Design review of an antibody Fv against an IS200-like transposase domain

The binder covered a largely nonpolar surface loop, together with parts of the neighboring helices, on a transposase IS200-like domain-containing protein from Actinomycetota. All structures and binding effects described here were computed, and none is an experimental finding.

Target: MARRPRDTTAGLFHVYTHCVWVTRELYRKDEDRLDFLRGLARVTNRSGWTCLAYCLMTSHYHLIVDVQDGALPTAMHSLNLPYVRNFNRRYGLRGHLQFAPYGARRIVDDGDLTYRFKYVAKNPVEAGVCERPEDWPWSSYAGTVGLAPLATFVDPARILRCFDWPDKDPAAALRRYVEDP

Starting design: VH: QVQLVQSGGEVKKPGASVKVSCKASGYTSTKDYISWVRQAPGQGLEWMGWIDGNKYFKNYEQKFQGRVTMTTDTSTGTAYMELRSLTSDDTAVYYCAREDYNPDTLFPSGGLAVWGQGTTVTVSS VL: DIQLTQSPDSLAVSLGERATINCKSSQSFKSSPINRLVRAWYQQKPGQPPKLLIYWLDKRESGVPDRFSGSGSGTDFTLTISSLQAEDVAVYYCQQVLHRSLTFGGGTKVDIK

A model of the two together, with the target as the first chain:
Amino acid sequence: MARRPRDTTAGLFHVYTHCVWVTRELYRKDEDRLDFLRGLARVTNRSGWTCLAYCLMTSHYHLIVDVQDGALPTAMHSLNLPYVRNFNRRYGLRGHLQFAPYGARRIVDDGDLTYRFKYVAKNPVEAGVCERPEDWPWSSYAGTVGLAPLATFVDPARILRCFDWPDKDPAAALRRYVEDP
Amino acid sequence: QVQLVQSGGEVKKPGASVKVSCKASGYTSTKDYISWVRQAPGQGLEWMGWIDGNKYFKNYEQKFQGRVTMTTDTSTGTAYMELRSLTSDDTAVYYCAREDYNPDTLFPSGGLAVWGQGTTVTVSS
Amino acid sequence: DIQLTQSPDSLAVSLGERATINCKSSQSFKSSPINRLVRAWYQQKPGQPPKLLIYWLDKRESGVPDRFSGSGSGTDFTLTISSLQAEDVAVYYCQQVLHRSLTFGGGTKVDIK
């Protein structure tokens, strides 16, 4: 019997999860996505982790986070459980919205970080819900590259540092990187 | 209660440079952006650019690209704006300003709630 | 890039009467909630730095009297002073944030008629 050990050490992670049931939607209204973002902000502020990026799709979400003490499972529980309870109460659901067990992959270096950020930013385009990554309002991408306001709890500095070249605008360089095939 | 205190007024000759300081007294945050805004006599407000406390984010207005440098010194909580190759058109009051940071809101206010007292720079031959 | 046209340039209003200042942006975000987040109004009196009055389109900053209100949609937004007081004589500026830049309107001088 093989069981993958949890990674509890501090570091950067790409985190994702899906709605388990085929109710089609983890988020039904814009207010549901706002509720989720409020929960993410609370967990970020209380758990001492840093949120570098998010993307809220229809049936799943992606996060990039820096976890100081390796307490990712507790933080994810604190994020997902209140959202599910409120969602089910709001819509009178007995069958319950549920998340699948979240996936988490350690980000091992700057190349991996920039690749994962690009993957997260382009997810709405790959899913066909928008033509350009900056057009998805439920992604931190547009704010990170300076095309929209950035949520207060998001700190993309570690990602932008990867593009901190002399005489270059890191946000513009990141945008070009994301736009390249 | 946060206050922004700027360096004193200066008189400069055309072609010179000026460096204005802006020190936060009280609380500061690594996410705080400092904007620099100038106002020529009898004229409106002109945004020059902003820089964050860690100097990763800078954005200068197109008009000032190549002539302005904004920096920060996190050890003293002081921001600096240097404007080079001065002309008489650069005679103005120069302000530093920032938003109030509130971690309980999802998005920043987008408004400059805290202003320095202003630094008068006069460029005359 | 972004142009922010403020009108009128000056306005004379009798005490207790309504003053309305308009601001028009050359661009807006497609998402209505984002446009709301990027708009602000300032008051400036002689010899003083500007003072934030309104942020997020229509939210009053702390200590701002309720006679000041903001509104707008699309590319257009307004500041209204419902009953002008003597202390409201000032220059007013609109602001919009776009592409990590701030743009100010040209200003409106409000005087007592």

Numbering runs sequentially along each chain, and residues without a VH or VL tag belong to the target. At the start, VH Leu106 lay against Leu37, Arg38 and Phe153 while its backbone hydrogen-bonded to Thr152. VH Phe107 covered Leu150 and Ala151, VH CDR2 reached Leu160 and Arg161, and VL met the stretch from Gly146 to Pro149.

1. Change: VH F57I with VH T105A. Predicted effect on the binder's hold: tighter. VH Ile57 only grazed Leu160, where the phenylalanine had rested, but the pose shifted and VH Tyr56 took up that contact. VH Lys55 reached Pro156 and the Val154 backbone. VH Ala105 kept the main-chain hydrogen bond to Thr152, which needed no hydroxyl. Both changes were carried forward.

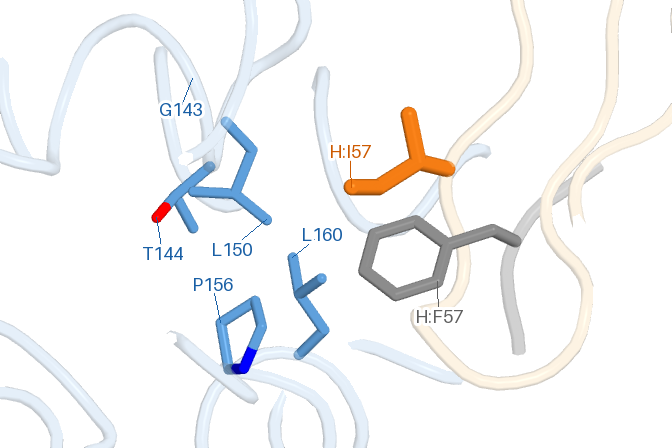
VH F57I near Thr144, Leu150 and Leu160, with the old side chain gray, the new one orange and target residues blue. Dashes in these pictures mark polar contacts in a single prediction; the discussion ignores those that don't recur across predictions.

2. With VH P103N, VH L106G, VL I34V and VL H99W, binding was predicted to be far looser than in the best design so far. No reliable pose emerged. Glycine removed the side chain that had lain against Leu37, Arg38 and Phe153, a plausible cause, though the other changes may have contributed.

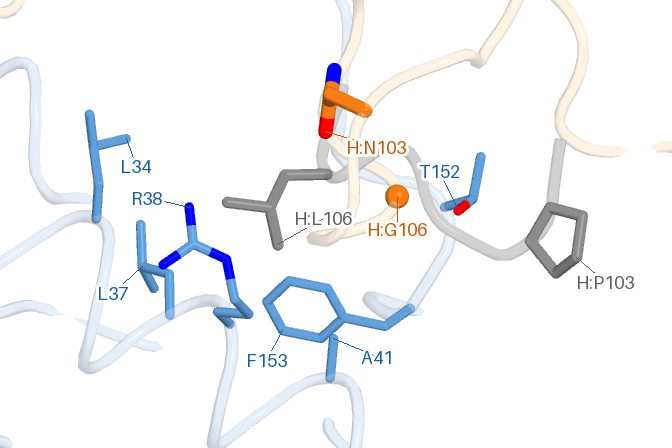
VH L106G and P103N with Leu37, Arg38 and Phe153.

3. Applied to the best design so far, VH N54T, Y56A and L106Y with VL I34L strongly disfavored predicted binding. The binder could not be placed with confidence. Alanine gave up the VH Tyr56 ring that had spanned Leu160, Arg161, Asp164 and Pro170, and tyrosine may have been too bulky for the VH Leu106 site.

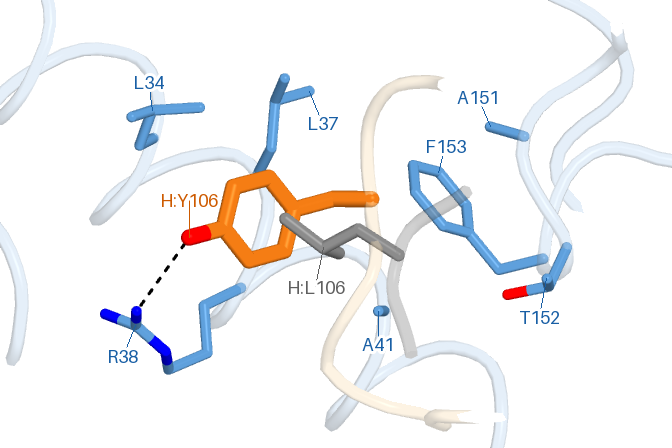
VH L106Y beside Leu37, Arg38 and Phe153.

4. Change: VL P33L. Modelled effect on the hold: tighter, and the change was kept. The proline had touched Asp30 and Trp138, while leucine retained only Trp138. As the pose shifted, VL Ser31, Ile34 and Leu37 gained Pro137, Ala148 and Pro149 respectively, and the VH contacts gained in step 1 were lost. Removing proline's constraint may have let VL CDR1 settle onto this nonpolar patch.

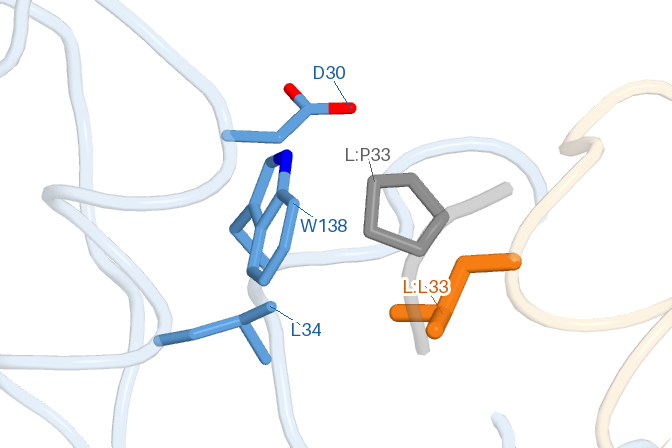
VL P33L near Asp30 and Trp138.

5. The variant with VH Y56A, VH L106F and VL I34L was expected to bind far more loosely. VH Phe106 kept leucine's neighbors and added Leu34, but lost one hydrogen bond to Thr152. VH Ala56 made no lasting contact, VL Leu34 let go of Ala148, and contacts from VH Phe107 to Leu150 and VL Leu37 to Pro149 disappeared. The larger ring may have disturbed the seating of the loop.

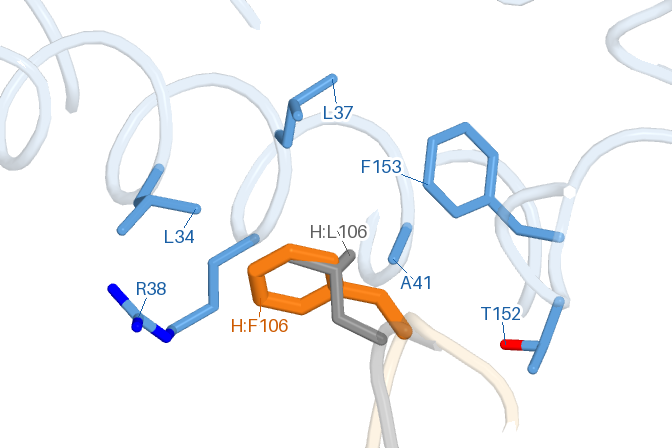
VH L106F among Leu34, Leu37, Arg38 and Phe153.

6. Together, VH A105I, VH L106Y and VL S31T weighed heavily against computed binding. No dependable pose remained to inspect. VH residues 105 and 106 had both hydrogen-bonded to Thr152 through their backbones, and enlarging both side chains may have prevented that close approach.

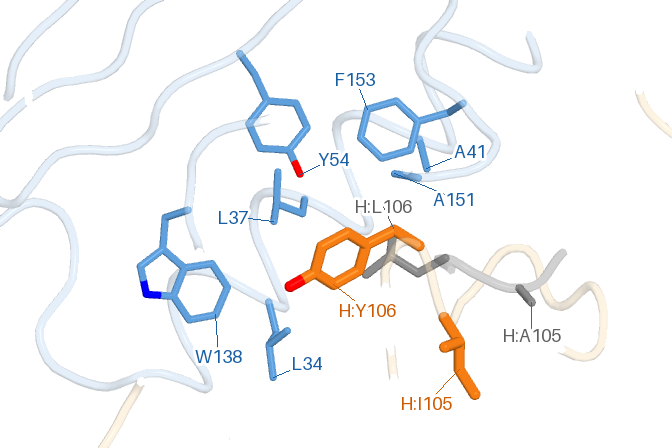
VH L106Y and A105I near Leu37, Tyr54 and Phe153.

7. Change: VH K55G with VL H99R. Predicted effect on the hold: neither tighter nor looser, so neither was retained. VH Lys55 had no persistent contact to lose in this pose. VL Arg99 traded histidine's packing against Leu147 for a light touch on Gly146 and Leu147.

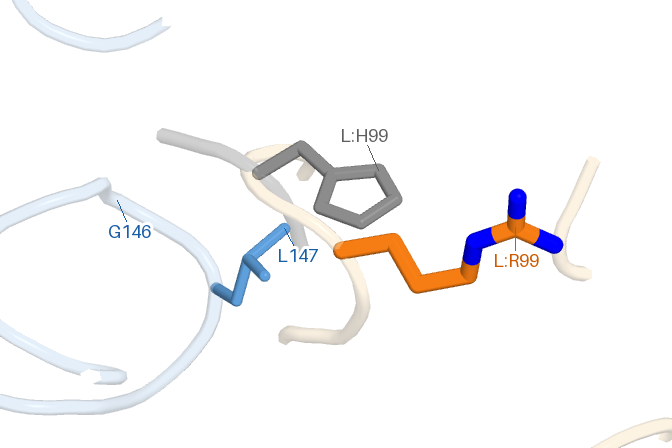
VL H99R beside Gly146 and Leu147.

8. With VH Y56H and VL F29I, the binder was predicted to be on par with the best design so far, which stayed. VH Tyr56 had only brushed Arg161 and Asp164, and VL Phe29 had only brushed Leu147. Their replacements lost even that, and VL Ile34 left Ala148, at no evident cost.

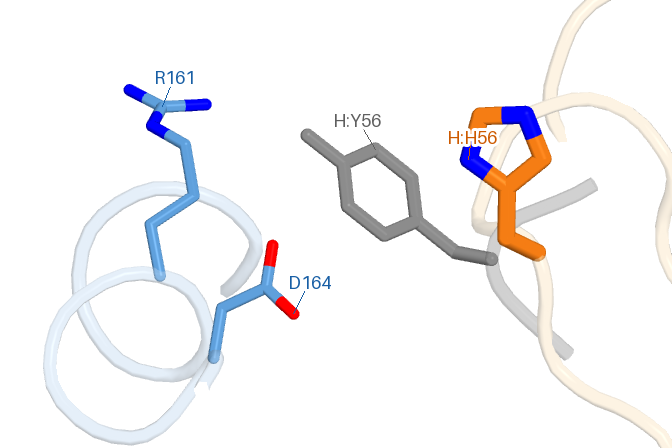
VH Y56H with Arg161 and Asp164.

9. Applied to the best design so far, VL L98Y, H99R and R100V favored predicted binding, and all were carried forward. VL Val100 kept arginine's contact with Gly146 and added Ala148, small uncharged residues that plausibly suited a compact nonpolar partner. VL Arg99 skimmed the loop, and VL Tyr98 stayed clear of the target. The pose moved, giving up the VL gains of step 4 while VH Lys55 reached Pro156 and the backbones of Thr152 and Val154. No single change could be credited.

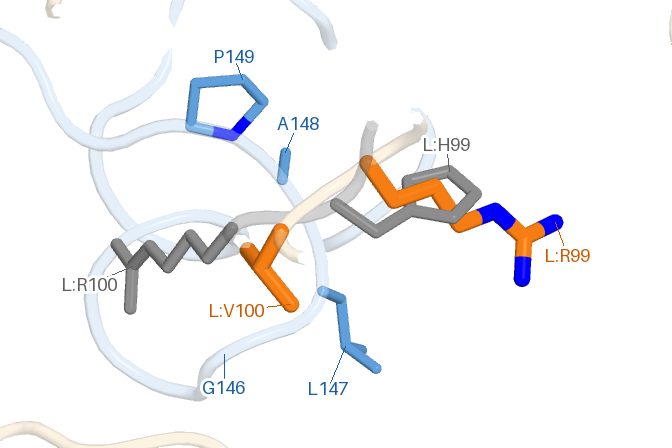
VL R100V and H99R along Gly146 to Pro149, with the old binder laid onto the new pose.

10. Change: VH A105G, VH F107L and VL R99I. Computed effect on the hold: far looser. The binding position became uncertain. VH Phe107 had covered Pro149, Leu150 and Ala151, and leucine may have been a poor substitute for its flat ring. Glycine may also have loosened the backbone facing Thr152.

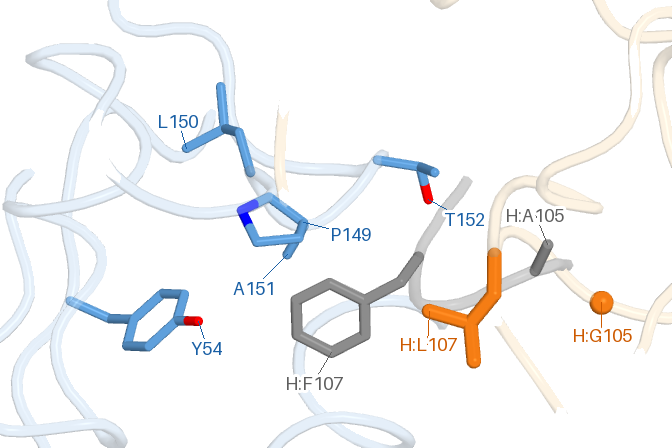
VH F107L and A105G overlaid on the earlier pose, near Pro149 to Thr152.

11. With VH N54E, VH Y56P and VL V100H, the binder was predicted to be looser. VH Tyr56 had by now settled against Ala157, Leu160 and Arg161 and hydrogen-bonded to Asp164, and proline kept none of this. VH Glu54 found no partner, and VL His100 lost Ala148. A shift in pose restored the VL contacts of step 4 but removed those of VH Lys55.

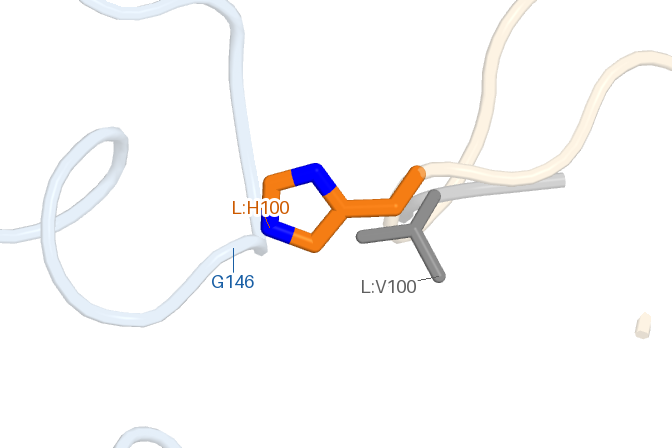
VL V100H beside Gly146, with the old binder laid onto the new pose.

12. On its own, VL I34L was binding-neutral in the prediction and was not kept. Leucine reached Asp135 and Pro137, where isoleucine had made no lasting contact, and VL Leu33 also gained Pro137. Added contact at this edge brought no evident benefit. The result suggested that this change had not driven the losses in steps 3 and 5.

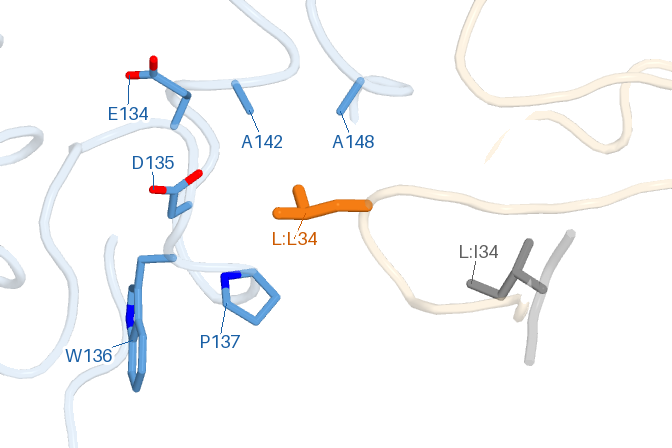
VL I34L near Asp135 and Pro137.

13. Change: VH P108A. Predicted effect on the hold: far looser. Alanine, like proline, only grazed Leu150 and Thr152, and it also brushed Pro149. The pose shifted: VH Lys55 lost its hydrogen bonds and VH Tyr56 left Leu160, while VH Ile57, VL Ser31 and VL Leu37 gained contacts. The local contacts did not explain so large a loss, which may have reflected a change in loop shape.

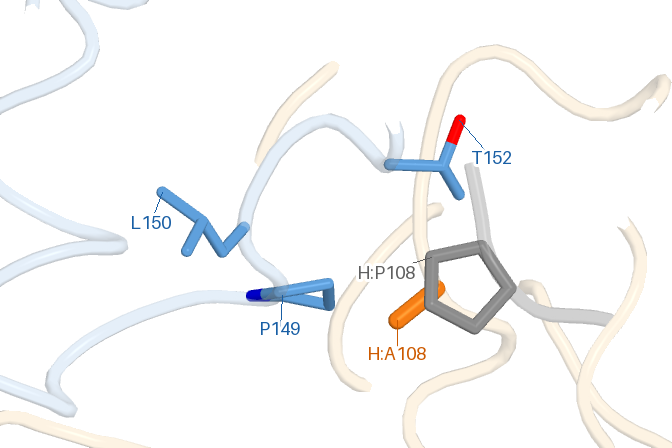
VH P108A with Pro149, Leu150 and Thr152.

14. The variant with VH L106F and P108L was expected to bind far more loosely, and it yielded no trustworthy pose. Both changes added bulk where VH CDR3 had run close to Thr152. Crowding was a possible cause, although step 13 had shown that position 108 was sensitive even to a small replacement.

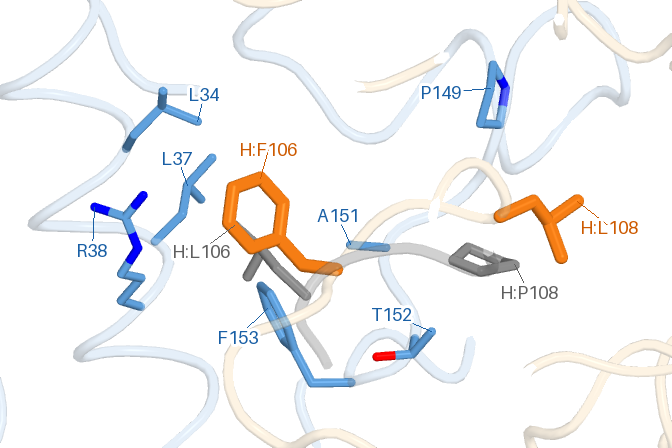
VH L106F and P108L near Leu37, Pro149, Thr152 and Phe153.

15. Applied together, VH K55R, I57M and L106V with VL V100W disfavored modelled binding. VH Val106 kept the hydrogen bonds to Thr152 but fell short of Phe153, and VH Phe107 lost Pro149 and Leu150. VH Arg55 held only the Val154 backbone, while VH Met57 exchanged Leu150 for Pro156. VL Trp100 spread across Thr144 to Gly146 and Ala171 and added hydrogen bonds, but these peripheral gains apparently did not offset the central losses.

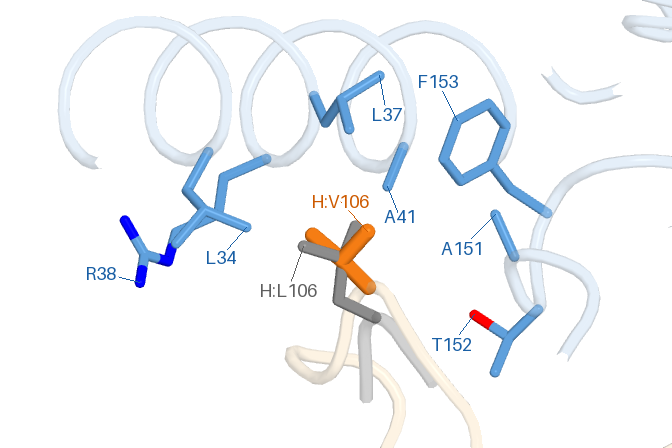
VH L106V beside Leu37, Arg38 and Phe153.

16. Change: VH F107Y. Predicted effect on the hold: neither tighter nor looser, and phenylalanine stayed. Tyrosine covered Pro149, Leu150 and Ala151 just as before. The ring appeared to do the work, with the hydroxyl tolerated but forming no new hydrogen bond.

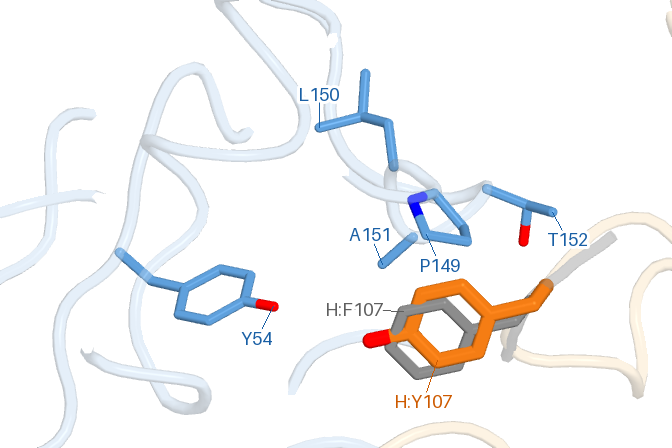
VH F107Y over Pro149, Leu150 and Ala151.

17. With VH D52I, K55G, P108G and S109L, the binder was predicted to be tighter, and all were kept. VH Ile52 and Leu109 replaced polar residues that had made no steady contact, and they lay against Leu150 and Pro149 respectively. VH Gly108 formed a main-chain hydrogen bond with Leu150, perhaps through a conformation unavailable to proline, alanine or leucine. VH Tyr33 also engaged the side chain and backbone of Leu150, and VH Lys31 met Asp155. The VH Lys55 contacts were lost, as was that of VH Phe107 with Leu150. The individual contributions were not separated.

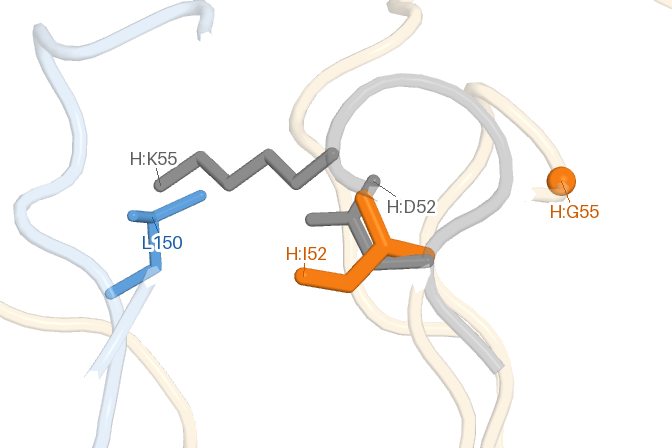
VH K55G and D52I with Leu150, with the old binder laid onto the new pose.

The design from step 17 was the best overall, with a confidently modelled interface and far better predicted binding than the start. It carried VH D52I, K55G, F57I, T105A, P108G and S109L, and VL P33L, L98Y, H99R and R100V.

Final design: VH: QVQLVQSGGEVKKPGASVKVSCKASGYTSTKDYISWVRQAPGQGLEWMGWIIGNGYIKNYEQKFQGRVTMTTDTSTGTAYMELRSLTSDDTAVYYCAREDYNPDALFGLGGLAVWGQGTTVTVSS VL: DIQLTQSPDSLAVSLGERATINCKSSQSFKSSLINRLVRAWYQQKPGQPPKLLIYWLDKRESGVPDRFSGSGSGTDFTLTISSLQAEDVAVYYCQQVYRVSLTFGGGTKVDIK

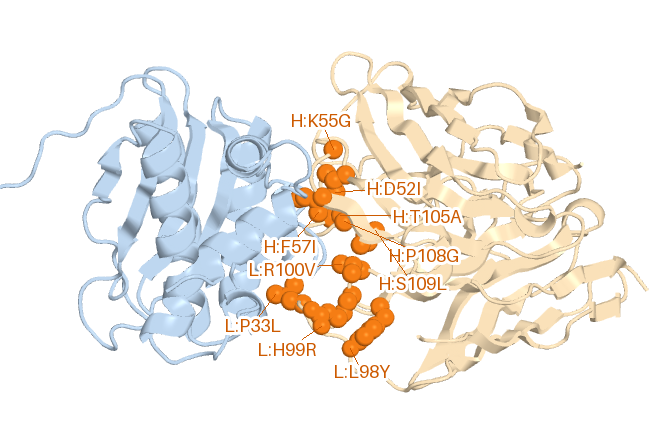
The final complex, with the target pale blue, the binder pale orange and side chains that differ from the start as orange spheres.

The predictions favored a binder that covered Pro149 to Phe153 with nonpolar side chains while hydrogen-bonding to the Leu150 backbone and to Thr152. VH CDR3 carried that interface, with alanine at 105, leucine at 106 against Leu37 and Arg38, and an aromatic ring at 107. Glycine at VH 108 was favored in combination with aliphatic residues at VH 52 and 109 and glycine at VH 55. Around this center, the best design placed VH Tyr56 and Ile57 on Leu160, VL Leu33 on Trp138 and a compact VL Val100 on Ala148.

The predictions argued against alanine at VH 108 and against replacing VH Leu106: every variant with a smaller or aromatic residue there fared worse, although each carried other changes too. Variants with alanine or proline at VH 56 also lost ground, whereas histidine was tolerated in a pose where that site was lightly engaged. Extra contacts at the VL edge were not enough by themselves to improve predicted binding.